Target, gluconolactonase (gnl) from Zymomonas mobilis subsp. mobilis: NGSTIGKITKFSPRLDAILDVSTPIEVIASDIQWSEGPVWVKNGNFLLFSDPPANIMRKWTPDAGVSIFLKPSGHAEPIPAGQFREPGSNGMKVGPDGKIWVADSGTRAIMKVDPVTRQRSVVVDNYKGKRFNSPNDLFFSKSGAVYFTDPPYGLTNLDESDIKEMNYNGVFRLSPDGRLDLIEAGLSRPNGLALSPDETKLYVSNSDRASPNIWVYSLDSNGLPTSRTLLRNFRKEYFDQGLAGLPDGMNIDKQGNLFASAPGGIYIFAPDGECLGLISGNPGQPLSNCCFGEKGQTLFISASHNVVRVRTKTFG

Starting binder, a 125-residue nanobody: QVQLQESGGGLVQPGSSLRLSCAASGFTFSNYWMHWVRQAPGKGPEWVSVISYSGGNKNYATSVKGRFSISRDNPSKTLYLQMNSLRPEDSAVYYCARESGWDRYEKGSYYFDYRGQGTQVTVSS

The two are predicted to dock like this:
Amino acid sequence: NGSTIGKITKFSPRLDAILDVSTPIEVIASDIQWSEGPVWVKNGNFLLFSDPPANIMRKWTPDAGVSIFLKPSGHAEPIPAGQFREPGSNGMKVGPDGKIWVADSGTRAIMKVDPVTRQRSVVVDNYKGKRFNSPNDLFFSKSGAVYFTDPPYGLTNLDESDIKEMNYNGVFRLSPDGRLDLIEAGLSRPNGLALSPDETKLYVSNSDRASPNIWVYSLDSNGLPTSRTLLRNFRKEYFDQGLAGLPDGMNIDKQGNLFASAPGGIYIFAPDGECLGLISGNPGQPLSNCCFGEKGQTLFISASHNVVRVRTKTFG
Amino acid sequence: QVQLQESGGGLVQPGSSLRLSCAASGFTFSNYWMHWVRQAPGKGPEWVSVISYSGGNKNYATSVKGRFSISRDNPSKTLYLQMNSLRPEDSAVYYCARESGWDRYEKGSYYFDYRGQGTQVTVSS
């Protein structure tokens, strides 16, 4: 509708290959309770995104604007009183099977959704007989393995939830043949994640204000972590500058540039770790997640009550 | 200067209805998500309901869902709460509040930068 928000800040001339700082941050959806988990569905040319507290998965096209794709998107109604903060779906990706794979916080599972029939089915809902907390985000390898995070954000009282069965908040890898590995159990708030294009690195965000970090895991040939290093700590941005958000969703372009939510907006990091730029919302407006869509040169961003888009020179 | 003024409270019997109003001034009302919050004596604030910029999206605390209805009229800069089938536990001071943010990560609750002085609702037999 022509409205815009925020601004783009350049930290390095290397940003010029990725996007123009004068490019508008265009509002494409408003009136959303909390936007999350955008995914572009190439077959059909539309955006899906989650509204986890509303328990709705929403669809956007340029012709029709926003409509309801699934309601409920997560937990079946009625919602058990006092158990869920966010009964809806969250992170989403198109899987190798062409279906929408969903980190479903309210159902406490990784789910699949058929984009034509809208039928939902469970992919995995437990590890060694214990139910997941409330899966938040996911990312596929080229081989079809899926990495996903399991923080407690869907559950009332978070780590102290009456229904939480695990005493950790895990990062998991599900192989195409169904093997499920717990690959990280030590993060307090694992949230967004992405693979480098050569799949030698796994990026994982930690959404804890005490440890607001983006970590980089080195992966072996089996896709399992062998070591980790700190990409960035955001304590100064959160505490000293009072910037909105915590490390959250992320995505990656074909050149390996990481687009990662953190206090202040979406940060853009080169493969060598240099921070190139920042896409910000209005003051106080967090940007929680993003995805590339259309022909790969549109970055869609979940921005609290809005969904926005930014045109890029790079390809996702 | 931002002002929010609630009205429409009173003393009623159980099963009654009341309609609360909140007159807003000093800001662009249609740019903000608006909420109702209530506080009973000796208790902390309890979130009641939220309505989006346009009025197209609404949500309610489970304790009031099906009985209360939030609405807004952007031209007149007025927020409403229709309260039906009132119960003694609905007795509280009701405040309208302007949303300034949401701490999804730590507090799990909405931030409000302004609220009114409140209107008393008392439901007693």
């Amino acid at each position: 509708n022509g409205s815009t928000i925020g601004k783009i800040t350049k930290f390095s001339p290397r940003l010029d290959a990725i996007l123009d700082v004068s490019t508008p941050i265009e509002v494409i959806a408003s009136d959303i309770q909390w936007s999350e988990g955008p995914v572009w569905v190439k077959n059909g040319n539309f955006l899906l995104f989650s509204d986890p507290p509303a328990n709705i998965m929403r669809k956007w096209t340029p012709d029709a604007g926003v409509s309801i794709f699934l309601k409920p998107s997560g937990h079946a109604e009625p919602i058990p009183a006092g158990q869920f903060r966010e009964p809806g779906s969250n992170g989403m990706k198109v899987g190798p099977d062409g279906k929408i794979w969903v980190a479903d916080s309210g159902t406490r599972a990784i789910m699949k959704v058929d984009p034509v029939t809208r039928q939902r089915s469970v992919v995995v809902d437990n590890y060694k007989g214990k139910r997941f907390n409330s899966p938040n985000d996911l990312f596929f390898s080229k081989s079809g393995a899926v990495y996903f995070t399991d923080p407690p954000y869907g559950l009332t009282n978070l780590d102290e939830s009456d229904i939480k069965e695990m005493n950790y908040n895990g990062v998991f890898r599900l192989s195409p043949d169904g093997r499920l590995d717990l690959i990280e159990a030590g993060l307090s708030r694992p949230n967004g994640l992405a693979l480098s294009p050569d799949e030698t690195k796994l990026y994982v965000s930690n959404s804890d204000r005490a440890s607001p970090n983006i970590w980089v895991y080195s992966l072996d040939s089996n896709g399992l972590p062998t070591s980790r290093t700190l990409l960035r700590n955001f304590r100064k941005e959160y505490f000293d500058q009072g910037l909105a958000g915590l490390p959250d969703g992320m995505n990656i372009d074909k050149q390996g540039n990481l687009f990662a939510s953190a206090p202040g907006g979406i940060y853009i990091f080169a493969p060598d770790g240099e921070c190139l730029g920042l896409i910000s919302g209005n003051p106080g407006q967090p940007l929680s997640n993003c995805c590339f869509g259309e022909k790969g040169q549109t970055l869609f961003i979940s921005a609290s009550h809005n969904v926005v888009r930014v045109r890029t020179k790079t390809f996702g | 200067q931002v002002q929010l003024q609630e009205s429409g409270g009173g003393l009623v019997q159980p099963g009654s209805s009341l309609r609360l109003s909140c007159a807003a001034s000093g800001f662009t009302f249609s740019n903000y998500w608006m909420h109702w919050v209530r506080q009973a004596p000796g208790k902390g604030p309890e979130w009641v309901s939220v309505i989006s910029y346009s009025g197209g999206n609404k949500n309610y605390a489970t304790s009031v869902k099906g009985r209360f209805s939030i609405s807004r009229d952007n031209p007149s800069k007025t927020l409403y709460l229709q309260m039906n089938s009132l119960r003694p536990e609905d007795s509280a001071v009701y405040y309208c509040a302007r949303e300034s943010g949401w701490d999804r990560y730590e507090k799990g609750s909405y931030y409000f930068d302004y609220r009114g002085q409140g209107t008393q609702v008392t439901v007693s037999s």

The site is formed mostly by target loops. On one side, binder W33 in CDR1 lies against target D31, I32, Q33 and H305, while CDR2 forms hydrogen bonds to target D31, Q33 and R58. On the other, CDR3 places R104 among the acidic target residues E36, E86 and D248, and Y105 against target Y153, S207, G245, L246 and D248.

All structures and binding effects are computed, not measured. Numbering is sequential along each chain and follows no antibody scheme, and residues belong to the binder unless marked as the target's. Each candidate is compared with its parent sequence, the best design up to that point.

The first candidate, W102->Y + Y111->T, is predicted to leave affinity about as it is. W102 rests against target W34 and P53. The smaller tyrosine keeps the contact with target W34, loses target P53 and adds a hydrogen bond to target E86, plausibly an even trade. Position 111 makes no stable contact with either side chain. Neither change is kept.

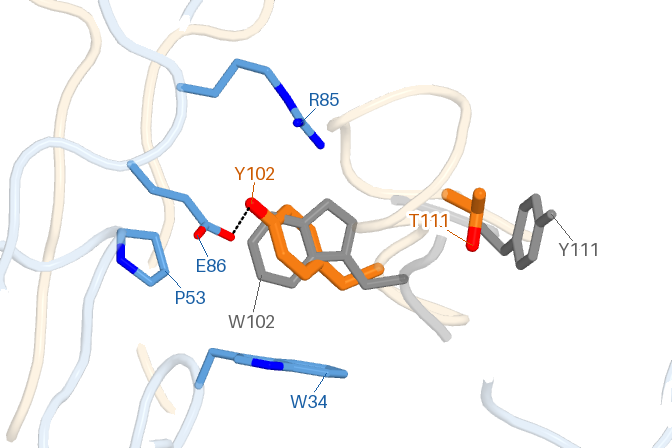
W102->Y + Y111->T near target W34, P53, R85 and E86, with old side chains in gray, new ones in orange and target residues in blue. Only one of the repeated predictions is pictured each time, with dashes for its possible hydrogen bonds; the description keeps to bonds found in a majority of the models.

For N57->S + E106->L, computed affinity shows no real departure from the parent sequence. Serine preserves the hydrogen bond to the backbone of target D31 but not the one to target R58. Leucine gives up the salt bridge with target R209, lying against that residue instead, and its backbone bonds to target R85. Nearby, N59 gains contacts while Y53 loses them. The gains and losses appear to cancel, and the parent sequence stands.

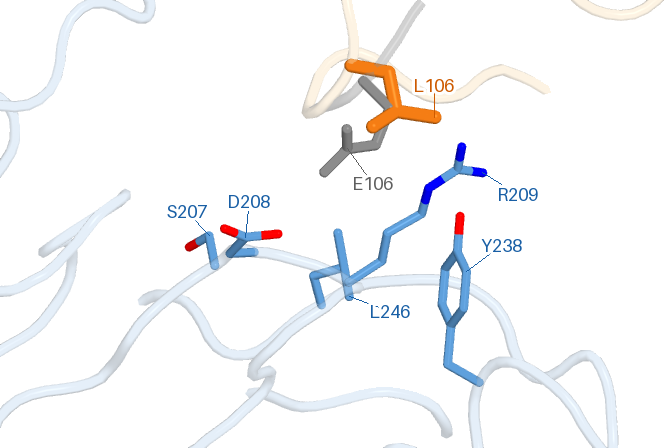
E106->L with target S207, D208, R209, Y238 and L246.

With E99->T + G108->D, predicted affinity is greatly diminished. In the parent sequence, E99 hydrogen-bonds to target H305 and G108 only grazes target R85. The candidate cannot be placed reliably on the target, so its contacts are unknown. Threonine may be too short to reach the histidine, or losing glycine may restrict the shape of CDR3. The two effects cannot be separated, and both changes are dropped.

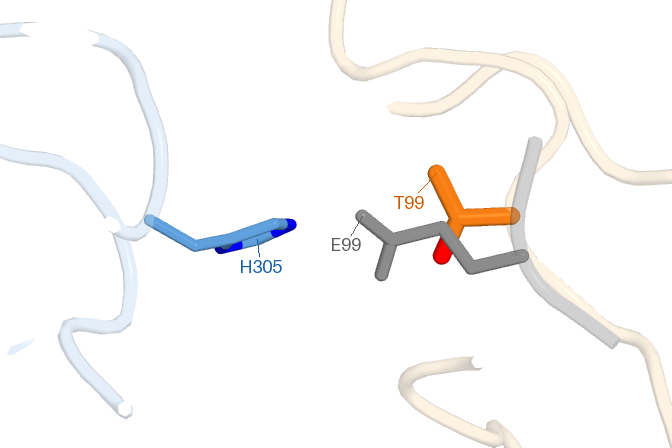
E99->T with target H305.

Swapping in V50->I + N57->T is expected to make the nanobody a much stronger binder. V50 has no stable target contact, whereas isoleucine, one carbon larger, reaches target Q33. N59 also settles against that glutamine and bonds to the backbone of target P53. Threonine keeps the bond to the backbone of target D31 and loses target R58, while Y53 and S54 shed contacts with target D31. Closer packing around target Q33 is a plausible source of the gain, although neither change is tested alone. Both enter the parent sequence.

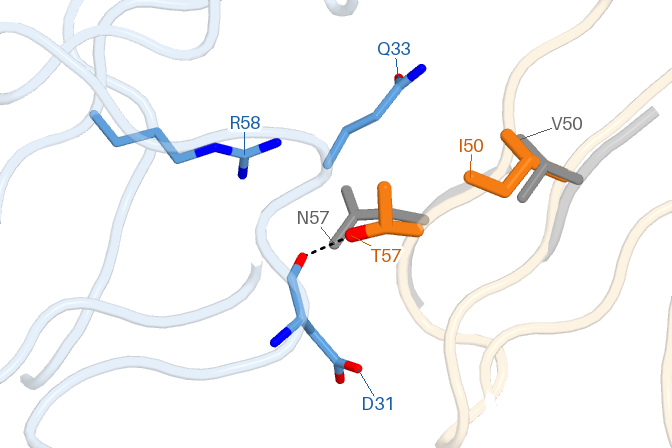
V50->I + N57->T with target D31, Q33 and R58.

The predicted binding outlook for S54->Y + T57->N + R104->A is neutral. Y54 loses serine's hydrogen bond to target D31, while N57 still bonds to that residue's backbone. Alanine removes the salt bridges with target E36, E86 and D248. The binder shifts: the A104 backbone bonds to target Y238, W102 meets target G284 and Q285, and Y105 loses part of its packing. The new contacts may compensate, which suggests that the arginine is less essential than it looks. The changes are not carried forward.

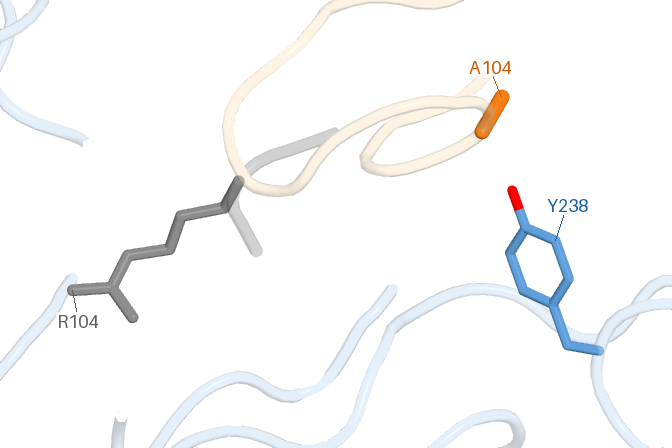
R104->A with target Y238, the old binder superimposed on the new pose.

The candidate W33->R + S52->I + R104->H is predicted to weaken affinity sharply, and it yields no dependable model of the complex. It replaces the aromatic surface that covers target D31, I32, Q33 and H305, removes a hydroxyl that bonds to target D31, and puts a shorter, mostly neutral side chain at the acidic cluster. Because the preceding candidate tolerates losing R104, positions 33 and 52 are the likelier causes, though histidine could carry its own penalty. The parent sequence is retained.

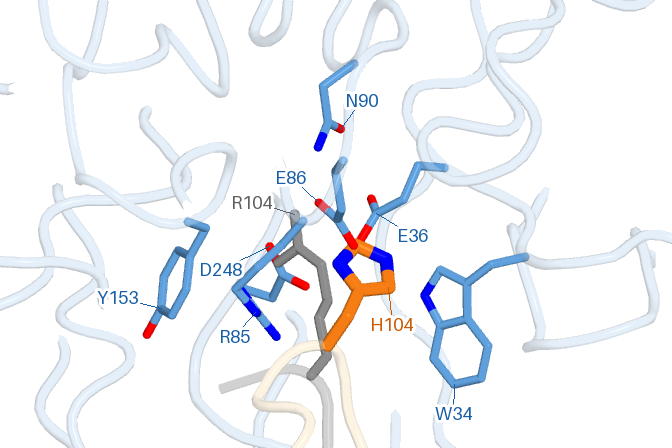
R104->H with target W34, E36, R85, E86, N90, Y153 and D248.

For G56->S + T57->S + K58->T + W102->Y + K107->A, computed affinity improves over the parent sequence. S57 maintains the bond to the backbone of target D31, and Y102 stays against target W34 while releasing target P53. Positions 56 and 107 only skim the target, and position 58 has no stable contact. Elsewhere, the S54 backbone regains its bond to target D31, and E106 loses its salt bridge with target R209. These contacts do not clearly explain the gain, and no single change can be credited. All five are carried forward.

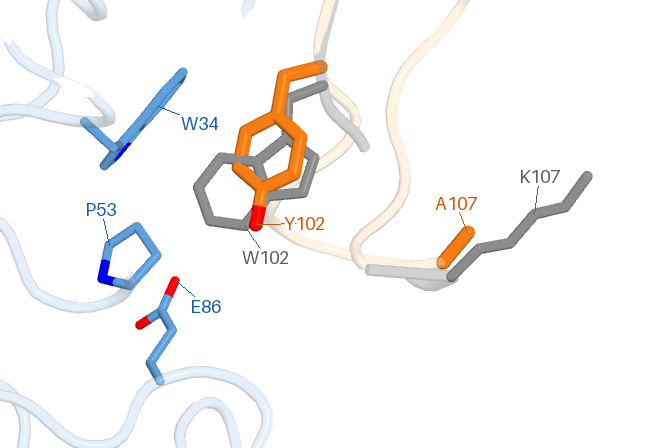
W102->Y + K107->A with target W34, P53 and E86.

With I50->D + N59->S + Y110->N, predicted affinity falls far below that of the parent sequence. The replaced residues all converge on target Q33: I50 by packing, Y110 by a hydrogen bond and N59 by both. No reliable binding arrangement emerges for the candidate. The shorter side chains at 59 and 110 probably fail to reach the glutamine, and aspartate may be costly to bury where a hydrophobic group sat. The changes are discarded.

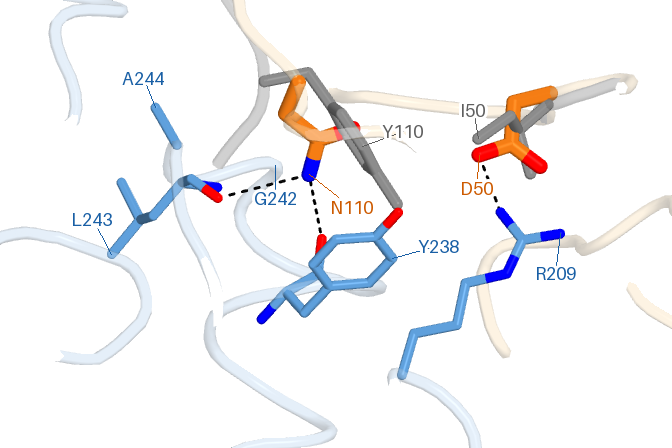
I50->D + Y110->N with target R209, Y238, G242, L243 and A244, the old binder superimposed on the new pose.

Swapping in S56->Y + Y102->W + Y105->K + Y110->A is expected to leave a much weaker binder. Lysine forms salt bridges with target E36 and D248 and still meets target Y153, but lacks tyrosine's contacts with target S207, G245 and L246. Alanine loses the hydrogen bond to target Q33. The pose moves, with Y56 against target D31 and position 102 leaving target W34 for target A244 and G284. The added charge pairs apparently cannot make up for the lost packing and hydrogen bonds, though the individual contributions are unresolved. The parent sequence stands.

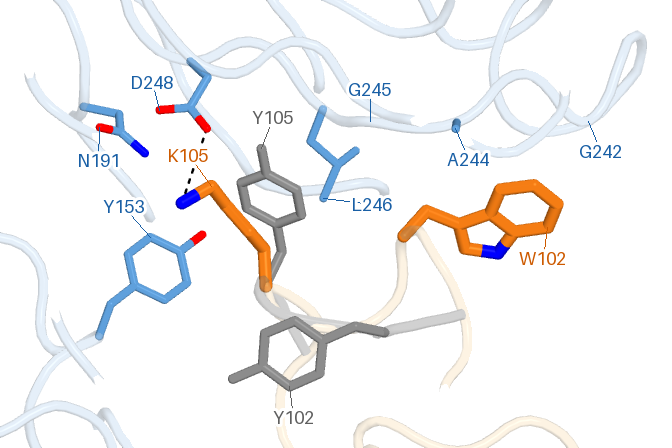
Y102->W + Y105->K with target Y153, N191, G242, A244, G245, L246 and D248.

The predicted binding outlook for N31->S + G101->H + A107->S + Y111->T is slightly positive. Positions 31, 101 and 111 have no stable target contact before or after, and position 107 remains at the fringe of target R85. The contacts do not account for this small gain, which may reflect an indirect effect on loop shape. The candidate becomes the parent sequence.

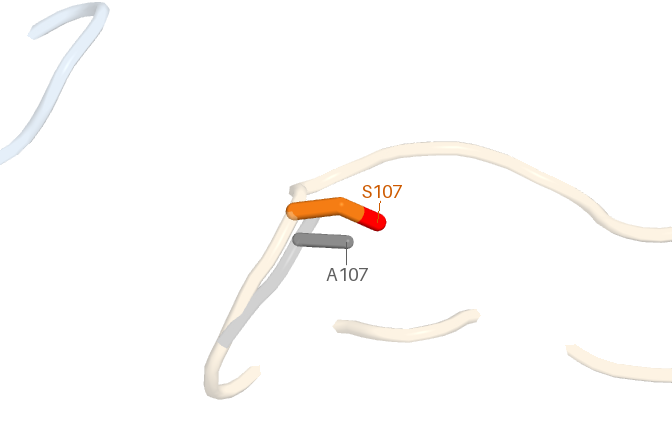
A107->S, with no target residue near enough to be drawn.

The candidate H101->G + E106->L is predicted to leave affinity essentially unchanged. In the current parent sequence, E106 both lies against target R209 and forms a salt bridge with it, and leucine keeps only the packing. Position 101 still makes no steady contact. Framework K65 loses a salt bridge with target E77, while R104 adds packing against target E36. As in the earlier candidate with L106, the charge seems dispensable, perhaps because leucine can rest along the arginine's aliphatic stem. Neither change is kept.

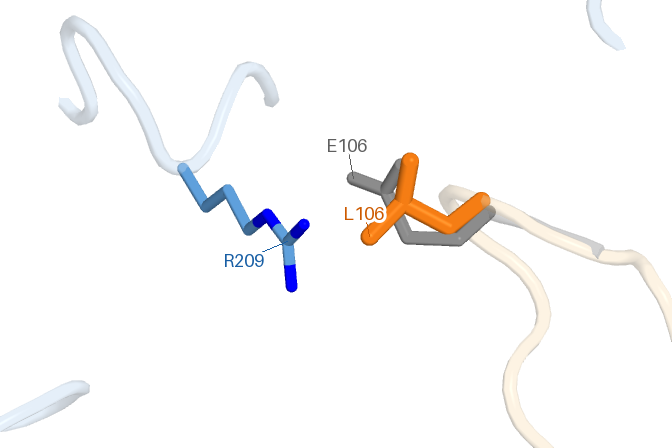
E106->L with target R209.

For S56->E + H101->G, computed affinity stays level with the parent sequence. Where serine only brushes target D31, glutamate brings a like charge close to it, and the backbones of Y53 and S54 lose their bonds to that aspartate. Position 101 again contributes no stable contact. The repulsion has no evident net cost, possibly because a flexible side chain at the interface edge can remain solvated. The changes are not adopted.

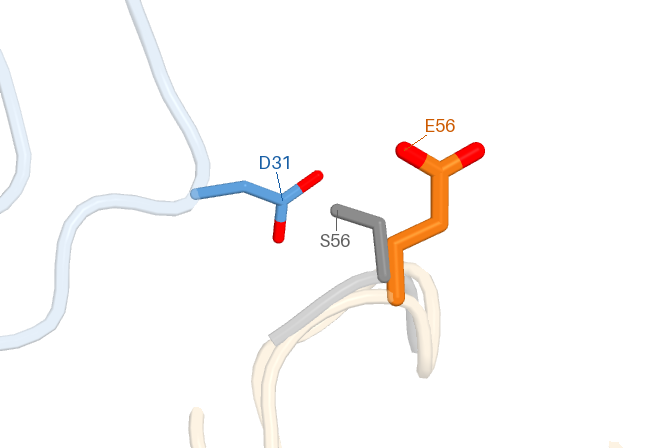
S56->E with target D31.

With S31->N + T111->Y, predicted affinity is retained. Both changes restore starting residues, and neither position engages the target steadily in either form. The only added contact is packing of R104 against target E86. This pair therefore seems unnecessary for the slight gain it earlier accompanied. The parent sequence keeps S31 and T111.

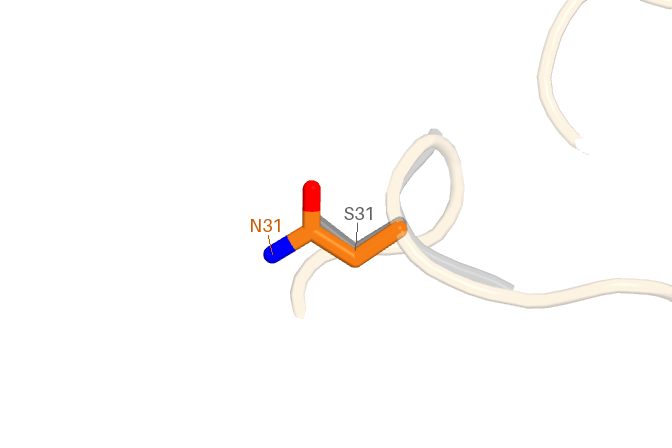
S31->N, with no target residue near enough to be drawn.

Swapping in Y53->R + H101->T is expected to give an about equally good binder. Position 53 bonds to target D31 through its backbone, which arginine does just as tyrosine does, and this probably explains the tolerance. No salt bridge to the aspartate appears. Threonine at 101, like histidine, has no stable target contact, and the parent sequence is unchanged.

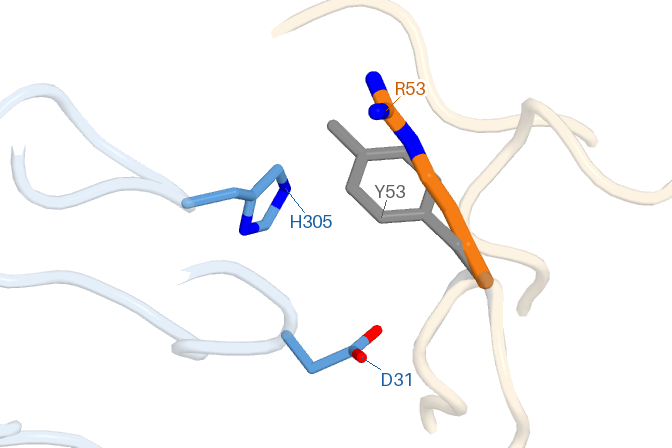
Y53->R with target D31 and H305.

The best design overall differs from the start by N31->S + V50->I + G56->S + N57->S + K58->T + G101->H + W102->Y + K107->S + Y111->T. It is predicted to bind far better than the starting nanobody, and its interface is modelled with confidence.

Final sequence: QVQLQESGGGLVQPGSSLRLSCAASGFTFSSYWMHWVRQAPGKGPEWVSIISYSGSSTNYATSVKGRFSISRDNPSKTLYLQMNSLRPEDSAVYYCARESHYDRYESGSYTFDYRGQGTQVTVSS

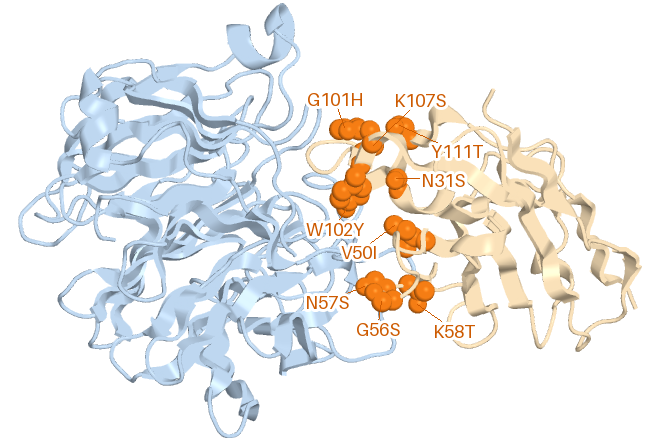
The whole final complex, with the target in pale blue, the binder in pale orange and side chains that differ from the start as orange spheres.

The predictions favor a binder that closely surrounds target D31 to Q33. This means an aromatic W33, a hydrophobic I50, hydrogen bonds from N59 and Y110 to target Q33, and small polar residues at 52 and 57 for target D31, supported by S54. In CDR3, they favor E99 reaching target H305, an aromatic ring at 102 against target W34, and Y105 combining broad packing with a hydrogen bond to target D248. R104 and E106 complement the target's charges, yet each can be replaced in some combination without a predicted loss. Positions 31, 53, 101 and 111 also tolerate variation.

The predictions disfavor combinations that put a charge at 33, 50 or 105, add bulk at 52, shorten the hydrogen-bonding side chains at 59, 99 or 110, or replace G108 with aspartate. Because these changes occur in groups, each individual penalty remains an inference. Overall, preserving close packing and hydrogen bonds, especially around target Q33, appears to matter more for predicted affinity than adding salt bridges.